# A nanobody against the strands and helices of a Streptomyces recombinase

How do you cover a surface that is partly greasy and partly polar? This site, on a recombinase family protein from Streptomyces, mixes strands and helices, with leucines and valines close to glutamine, tyrosine and charged residues. Burying hydrocarbon is generally favorable, but any polar group stripped of its water needs a new partner.

The target sequence is: MRIPAQMRRHLPPSTAAYLRCYPYDAAGMPHHHWALDAYARHLNLPLPVVYFDNGRRVHRPEFKRLVRSVAGGQHDIVLIPGPWVFDLHAEQAEQRLRVLTVLGCQVVELPRPPW

The starting nanobody is: QVQLQESGGGLVAAGGSLRLSCAASGNVPSVNRYGWYRQAPGKERELVASILRTGVAYYADSVKGRFTISRDNAKNTVYLAMASLKPEDTAVYYCAANNSAIIKLFDTSESNYNYWGQGTQVTVSS

Folding the sequences together gives this model.
Amino acid sequence: MRIPAQMRRHLPPSTAAYLRCYPYDAAGMPHHHWALDAYARHLNLPLPVVYFDNGRRVHRPEFKRLVRSVAGGQHDIVLIPGPWVFDLHAEQAEQRLRVLTVLGCQVVELPRPPW
Amino acid sequence: QVQLQESGGGLVAAGGSLRLSCAASGNVPSVNRYGWYRQAPGKERELVASILRTGVAYYADSVKGRFTISRDNAKNTVYLAMASLKPEDTAVYYCAANNSAIIKLFDTSESNYNYWGQGTQVTVSS
């Protein structure tokens, strides 16, 4: 007895991560690896789908792709290393955070590295 | 504004089981995380378990495998099922709720929770 393809589209949403490396962040790569690994290991969860905007992408194409995926029901949790991934200015960061939360997504801050 | 009321505490023998309930009322859809804390006499209040709106749960190491947090969205109620109870589980248990937009899942600080119940006593006898 085979499950129809339409019914398989009801699989649970996956966890996403939104990462950004600003040009002045020399510790960005170790921070991202440590934070994602700590989250996955501590909760026995599969690795999240990663959306990464480097500091040279002013228009944030990966954030836009993340928003479309959340709106499409692919993710119900988005992991971030901190609210600064949305913007260094708090008001702008709050605006981007609201885009995700209005769509019903929970935003979860990863633990800070020990260093 | 969210109001929380705990119930289900009492006296139980070591090795026994108990289920705590936390009824939530008010602006319940704004709640992003519920937590259970406990405070034994002379000790600081500590996080026991928490649950996100999405169902993801976190447990303190001291209760992992023995306690289960769950929620019933239809009844706006959060539960803490406690099994294999030990005398060191004796404490006042508090329900807490957080409506912050960003969740710090591993941060056990009480300051992350906006709303608190009055507490329910659990006593585990030897």
């Amino acid at each position: 007895m085979r499950i129809p393809a339409q019914m398989r589209r009801h699989l649970p949403p996956s966890t996403a991560a939104y990462l950004r490396c600003y040009p002045y962040d020399a510790a960005g790569m170790p921070h991202h690896h440590w934070a994602l690994d700590a989250y996955a290991r501590h909760l026995n969860l599969p690795l999240p789908v990663v959306y990464f905007d480097n500091g040279r992408r002013v228009h944030r194409p990966e954030f836009k792709r993340l928003v479309r995926s959340v709106a499409g029901g692919q993710h119900d949790i988005v992991l971030i290393p901190g609210p600064w991934v949305f913007d260094l200015h708090a008001e702008q960061a709050e605006q981007r955070l609201r885009v995700l939360t209005v769509l019903g997504c929970q935003v979860v801050e990863l633990p800070r590295p020990p260093w | 504004q969210v109001q929380l009321q705990e119930s289900g505490g009492g006296l139980v023998a070591a090795g026994g089981s108990l289920r705590l309930s936390c009824a939530a009322s008010g602006n319940v859809p704004s709640v992003n995380r519920y937590g259970w804390y406990r405070q034994a006499p002379g000790k600081e209040r500590e996080l026991v378990a928490s649950i996100l709106r999405t169902g993801v749960a976190y447990y303190a190491d001291s209760v992992k495998g023995r306690f289960t947090i769950s929620r019933d969205n239809a009844k706006n109620t959060v539960y803490l099922a406690m099994a294999s109870l030990k005398p060191e589980d004796t404490a006042v248990y508090y329900c807490a709720a957080n409506n912050s937009a960003i969740i710090k899942l591993f941060d056990t600080s009480e300051s992350n929770y906006n709303y608190w119940g009055q507490g329910t006593q659990v006593t585990v006898s030897s």

Residues are numbered sequentially along each chain, without an antibody numbering scheme. All the structures and binding outcomes here come from computation, and none is measured.

At the start, the binder's CDR1 and CDR2 loops gather around target Gln106. In CDR3, binder Ile103 pairs its backbone with the target strand at Val107 and Glu109, while neighboring side chains reach the helices bearing target Leu97 on one side and Tyr39 on the other. Each trial modifies the current lead, the best design so far, and is compared with it.

## The strand and its flanks

Trial 1 combines R53K, A101V and I103L, and predicted affinity decreases sharply. In the current lead, binder Arg53 in CDR2 hydrogen-bonds to target Gly104 and Gln106, Ala101 touches target Leu97, and Ile103 lies along the strand. The substitutions look conservative, yet the variant cannot be placed reliably on the target, so we have no new contacts to inspect.

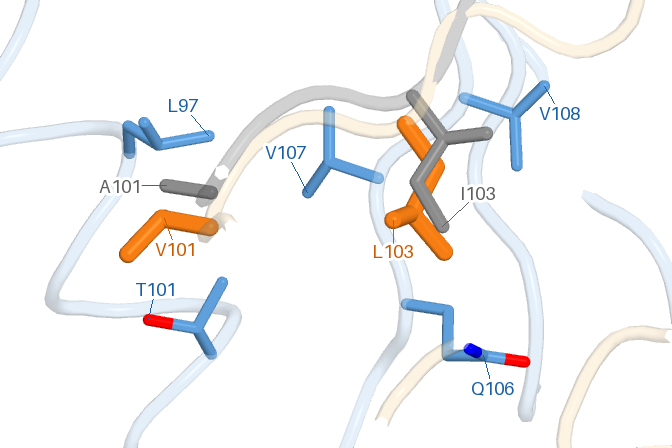
I103L and A101V near target Leu97 and Gln106 to Val108, with old side chains gray, new ones orange and target residues blue. These views use one predicted model apiece and draw its polar contacts as dashes; a bond that most other predictions lack is treated as absent in the text.

Trial 2, with R53S, I103L and L105D, comes out far behind in the prediction. Serine lacks arginine's reach, and aspartate puts a charge where binder Leu105 rests against target Leu43. Either could be costly, but the pose is uncertain, and the change at 103 is present again.

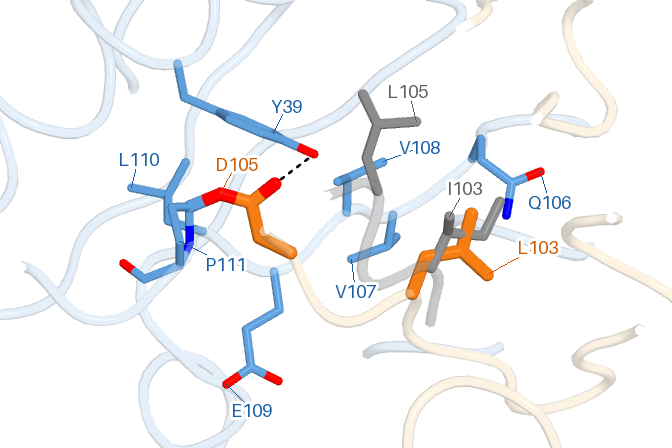
I103L and L105D, with target Tyr39 and Gln106 to Pro111.

Trial 3 brings N32D, L52F and F106W, and the modelled interaction gets much weaker. Binder Asn32 in CDR1 has a backbone hydrogen bond to target Gln106, Leu52 only grazes the strand, and Phe106 sits among target Tyr39, His42, Leu43 and Pro111. The added charge or the larger rings may fit poorly, though no dependable complex emerges to tell us which.

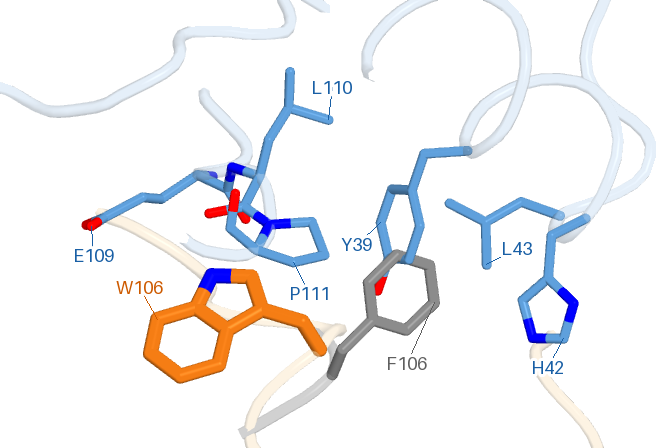
F106W beside target Tyr39, His42, Leu43 and Pro111.

In trial 4, N32D, L52I and L105Y together underperform badly in silico. The aspartate recurs, binder position 52 branches closer to its backbone, and a bulky ring replaces the leucine facing target Leu43. The binding mode is again unresolved, and the blame cannot be divided.

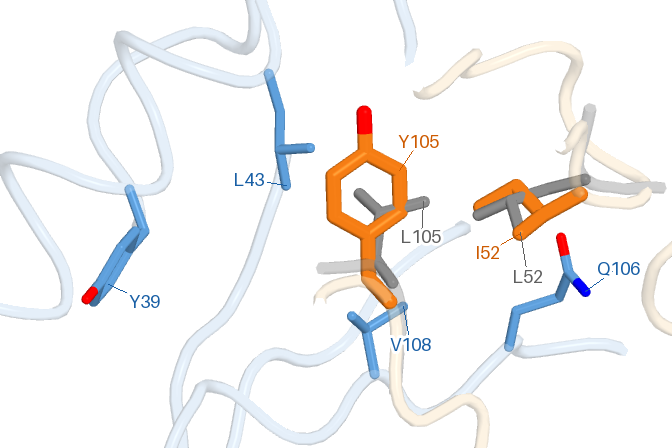
L105Y and L52I, with target Tyr39, Leu43, Gln106 and Val108.

## Along CDR3

Trial 5 makes one substitution, A101L, and predicted affinity is essentially unchanged. Binder Ala101 touches only target Leu97, whereas leucine also reaches Arg98. The helix apparently has room for a larger side chain, but the extra contact brings no clear gain, and the starting design remains the current lead.

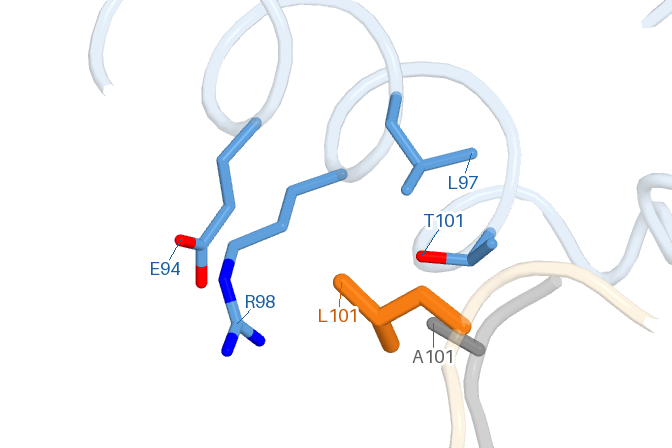
A101L facing target Glu94, Leu97, Arg98 and Thr101.

With K104R in trial 6, the binder is predicted to bind more weakly. Its Lys104 lies against target Glu109, and arginine keeps the positive charge that should suit that neighbor. Yet the variant has no well-defined pose, and the contacts do not explain the loss.

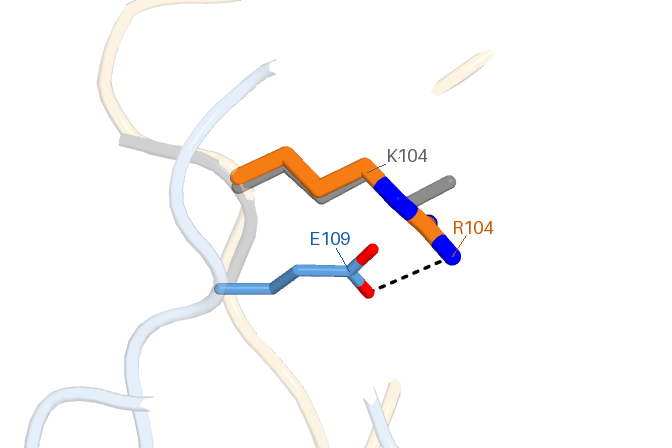
K104R next to target Glu109.

Trial 7 joins L52A, R53G and F106H, and predicted affinity decreases steeply. Much of the side-chain bulk at binder positions 52 and 53 disappears beside target Gln106, and glycine may loosen CDR2. Histidine also offers a smaller, more polar ring to target Tyr39 and Leu43. These remain possibilities, since the variant finds no convincing placement.

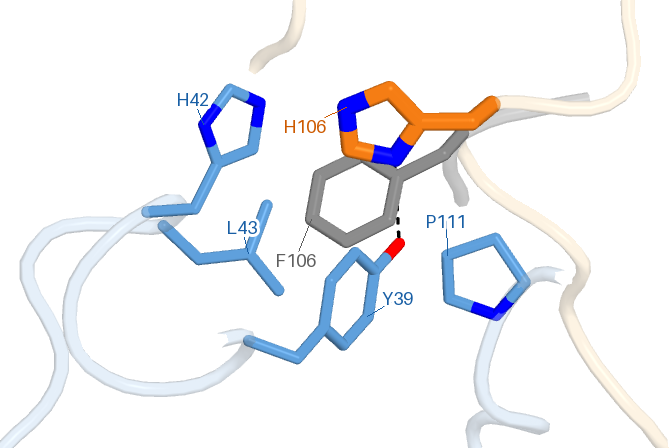
F106H among target Tyr39, His42, Leu43 and Pro111.

Trial 8 is I103L alone, and it falls far behind in the prediction. Binder Ile103 contacts target Gln106 and Val108 while its backbone bonds to Val107 and Glu109. With leucine, no trustworthy pose remains. The two are isomers, so shape is the likely issue: isoleucine branches at the beta carbon, which favors an extended strand. This substitution could by itself account for trials 1 and 2, so those say little about its companions.

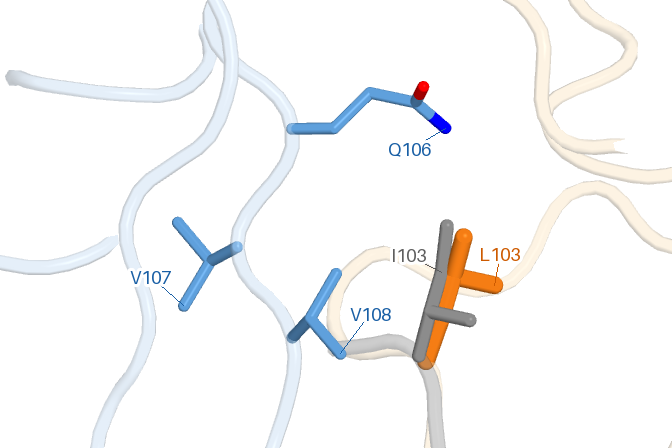
I103L against target Gln106, Val107 and Val108.

## Around target Gln106 and Tyr39

Trial 9 combines T54V, A101L and F106L, and comes out about level in the prediction. Binder Val54 keeps threonine's contacts with target Asp76, Ile77 and Gln106, and the backbone bond to Gln106, but has no hydroxyl for the side-chain bond. Leu101 again reaches target Arg98. Binder Leu106 retains target Tyr39, Leu43 and Pro111 but loses His42, as does binder Tyr58. The set is tolerated, though gains and losses may be cancelling, and it is not carried forward.

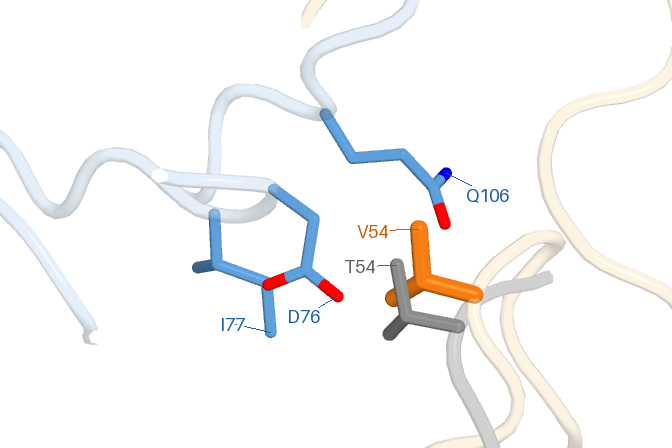
T54V beside target Asp76, Ile77 and Gln106.

N32Q, in trial 10, outperforms the current lead in silico. Binder Asn32 bonds to target Gln106 through a backbone interaction only. Glutamine keeps that and adds a side-chain hydrogen bond, plausibly because its extra methylene brings the amide within reach. This variant becomes the current lead.

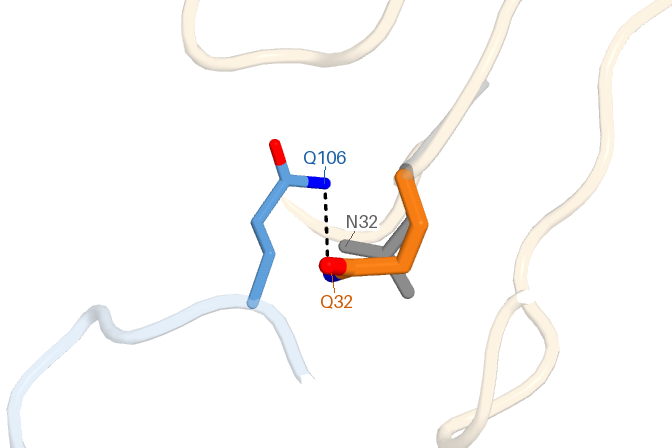
N32Q beside target Gln106.

Trial 11 adds T54V, A101L and F106Q, and the modelled interaction gets much stronger. Binder Gln106 gives up phenylalanine's contacts with target Leu43 and Pro111, but stays against Tyr39 and hydrogen-bonds to both Tyr39 and His42. Binder Leu101 now spreads across target Glu94, Leu97, Arg98 and Thr101. Val54 loses the hydroxyl's bond and, along with binder Val56, its contact with target Ile77, while binder Tyr58 leaves His42.

It is tempting to credit the new glutamine, but this design differs from trial 9 at position 32 as well as 106. All three substitutions are carried forward.

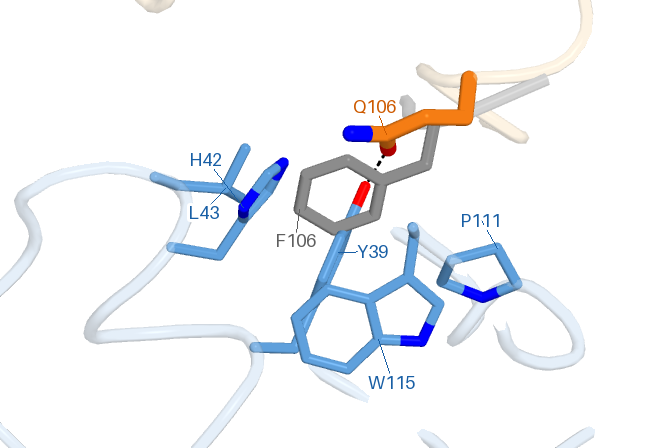
F106Q with target Tyr39, His42, Leu43, Pro111 and Trp115.

## CDR2 and the hydrophobic contacts of CDR3

In trial 12, L52P, R53M and V54T give a design predicted to bind far more weakly. In the current lead, binder Leu52 brushes the target strands, while Arg53 and Val54 make backbone bonds to target Gln106. Threonine is accommodated in earlier leads, so suspicion falls more on proline constraining the loop or on the loss of arginine. The complex is too uncertain to settle it.

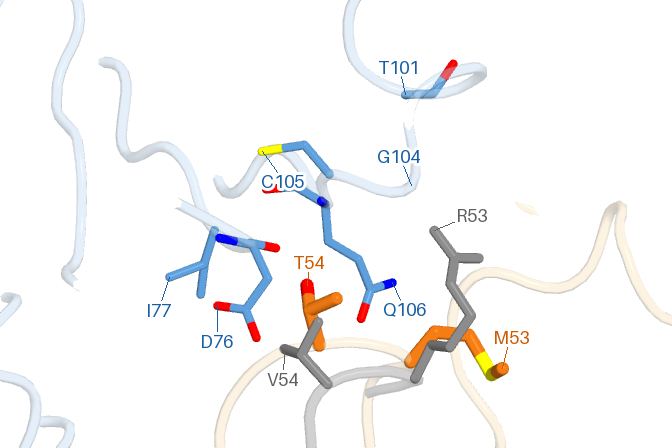
V54T and R53M, with the variant laid onto the earlier design's pose, near target Asp76, Ile77, Gly104 and Gln106.

Trial 13 makes R53I, L101V and I103K, and predicted affinity decreases heavily. Binder Arg53 is replaced beside target Gln106, valine shortens the reach toward the Leu97 helix, and lysine puts a flexible, charged chain beside target Val108. Given trial 8, losing Ile103 may be enough, although there is no credible pose to check.

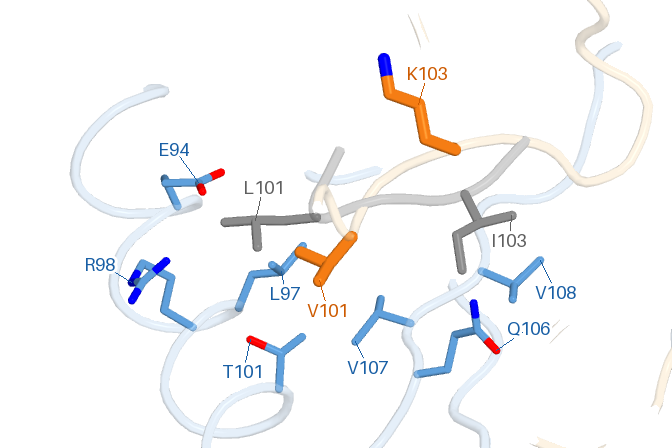
L101V and I103K, with target Glu94, Leu97, Arg98, Thr101 and Gln106 to Val108.

L105F alone, in trial 14, underperforms by a wide margin in silico. Binder Leu105 nestles against target Leu43. Phenylalanine loses that contact and merely skims Tyr39, Glu109 and Pro111. The spot seems to suit a compact aliphatic group, which also fits the poor predictions for the variants carrying aspartate or tyrosine here.

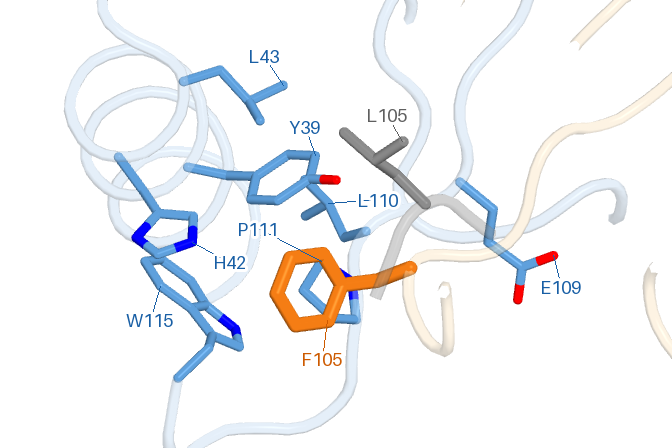
L105F near target Tyr39, Leu43, Glu109 and Pro111.

## The polar side chains

Trial 15 combines R33Q, Y58K and K104R, and is predicted to bind more tightly. Binder positions 33 and 58 have no lasting target contact before or after. Arg104 lies against target Glu109 as lysine does, and now forms a salt bridge with it, while binder Gln106 loses its bond to target His42.

The bridge is an attractive explanation, but K104R alone lowers predicted affinity in trial 6. Its value may depend on the surrounding substitutions, or the other two may act indirectly. The whole set enters the current lead.

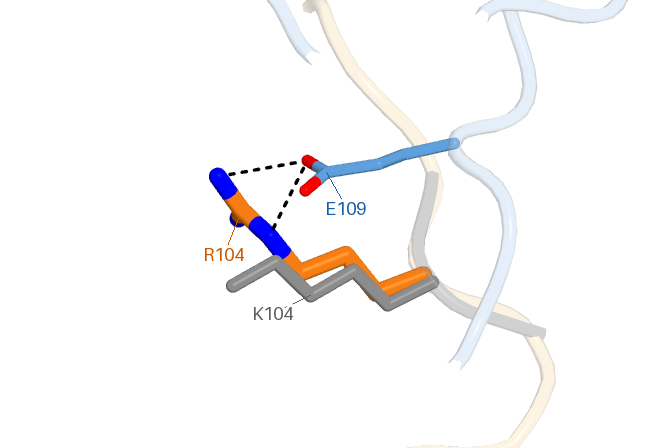
K104R with target Glu109.

With Q106L in trial 16, the modelled interaction gets far weaker. Binder Gln106 hydrogen-bonds to target Tyr39 and rests against Tyr39, Pro111 and Trp115. Leucine loses the bond and the Trp115 contact. Elsewhere, binder Ile102 gains target Glu109, but Val56 loses Leu43, Leu101 loses Glu94 and Ile103 loses Val108. The amide may therefore help seat the whole interface. Leucine is tolerated in trial 9, but there it replaces phenylalanine, which cannot make that bond either.

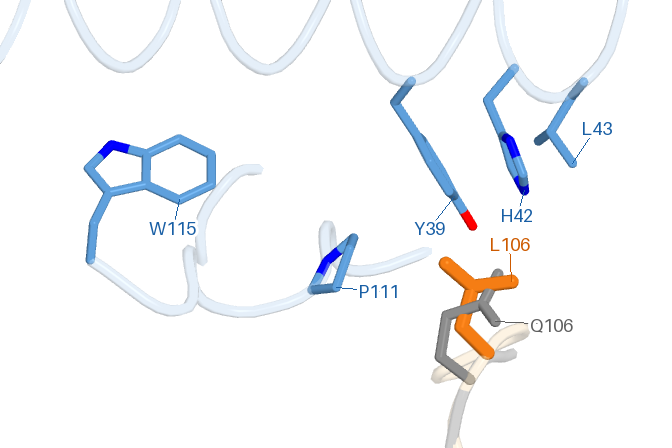
Q106L with target Tyr39, His42, Leu43, Pro111 and Trp115.

## The whole interface

The best design is the one from trial 15, carrying N32Q, R33Q, T54V, Y58K, A101L, K104R and F106Q. It has a confidently modelled interface and is predicted to bind much more tightly than the starting nanobody.

Its sequence is: QVQLQESGGGLVAAGGSLRLSCAASGNVPSVQQYGWYRQAPGKERELVASILRVGVAKYADSVKGRFTISRDNAKNTVYLAMASLKPEDTAVYYCAANNSLIIRLQDTSESNYNYWGQGTQVTVSS

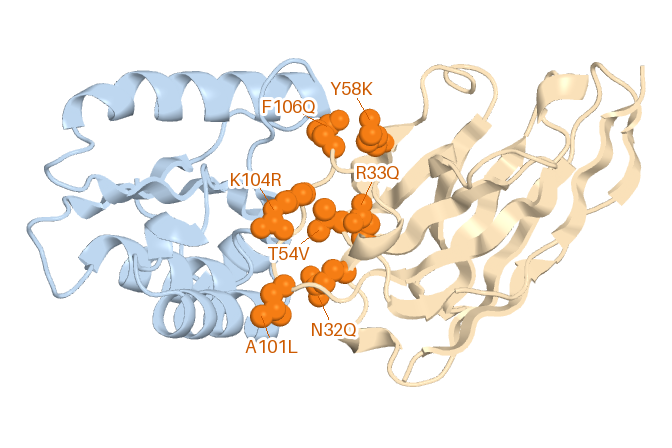
The final complex, with the target pale blue, the binder pale orange and side chains that differ from the start as orange spheres.

So what does this target want? The predictions favor backbone pairing with target Val107 and Glu109, supported by isoleucine at binder position 103. On either side they favor aliphatic packing, with binder Leu105 on target Leu43, and Ile102, never varied here, on Pro83 and Leu97. Leucine at binder 101 covers the Leu97 helix, though it is neutral when introduced alone.

Among polar contacts, they favor glutamine at binder 32 for target Gln106, and glutamine at binder 106 for target Tyr39. Binder Arg53 and Val54 supply backbone bonds to target Gln106, and arginine at binder 104 can pair with Glu109, though its benefit appears to depend on context.

The clearest things to avoid in the binder are leucine at 103, phenylalanine at 105 and leucine in place of Gln106. Replacing Leu52 or Arg53, or introducing Asp32, also calls for caution, although these fare poorly only in combinations and are never tested alone.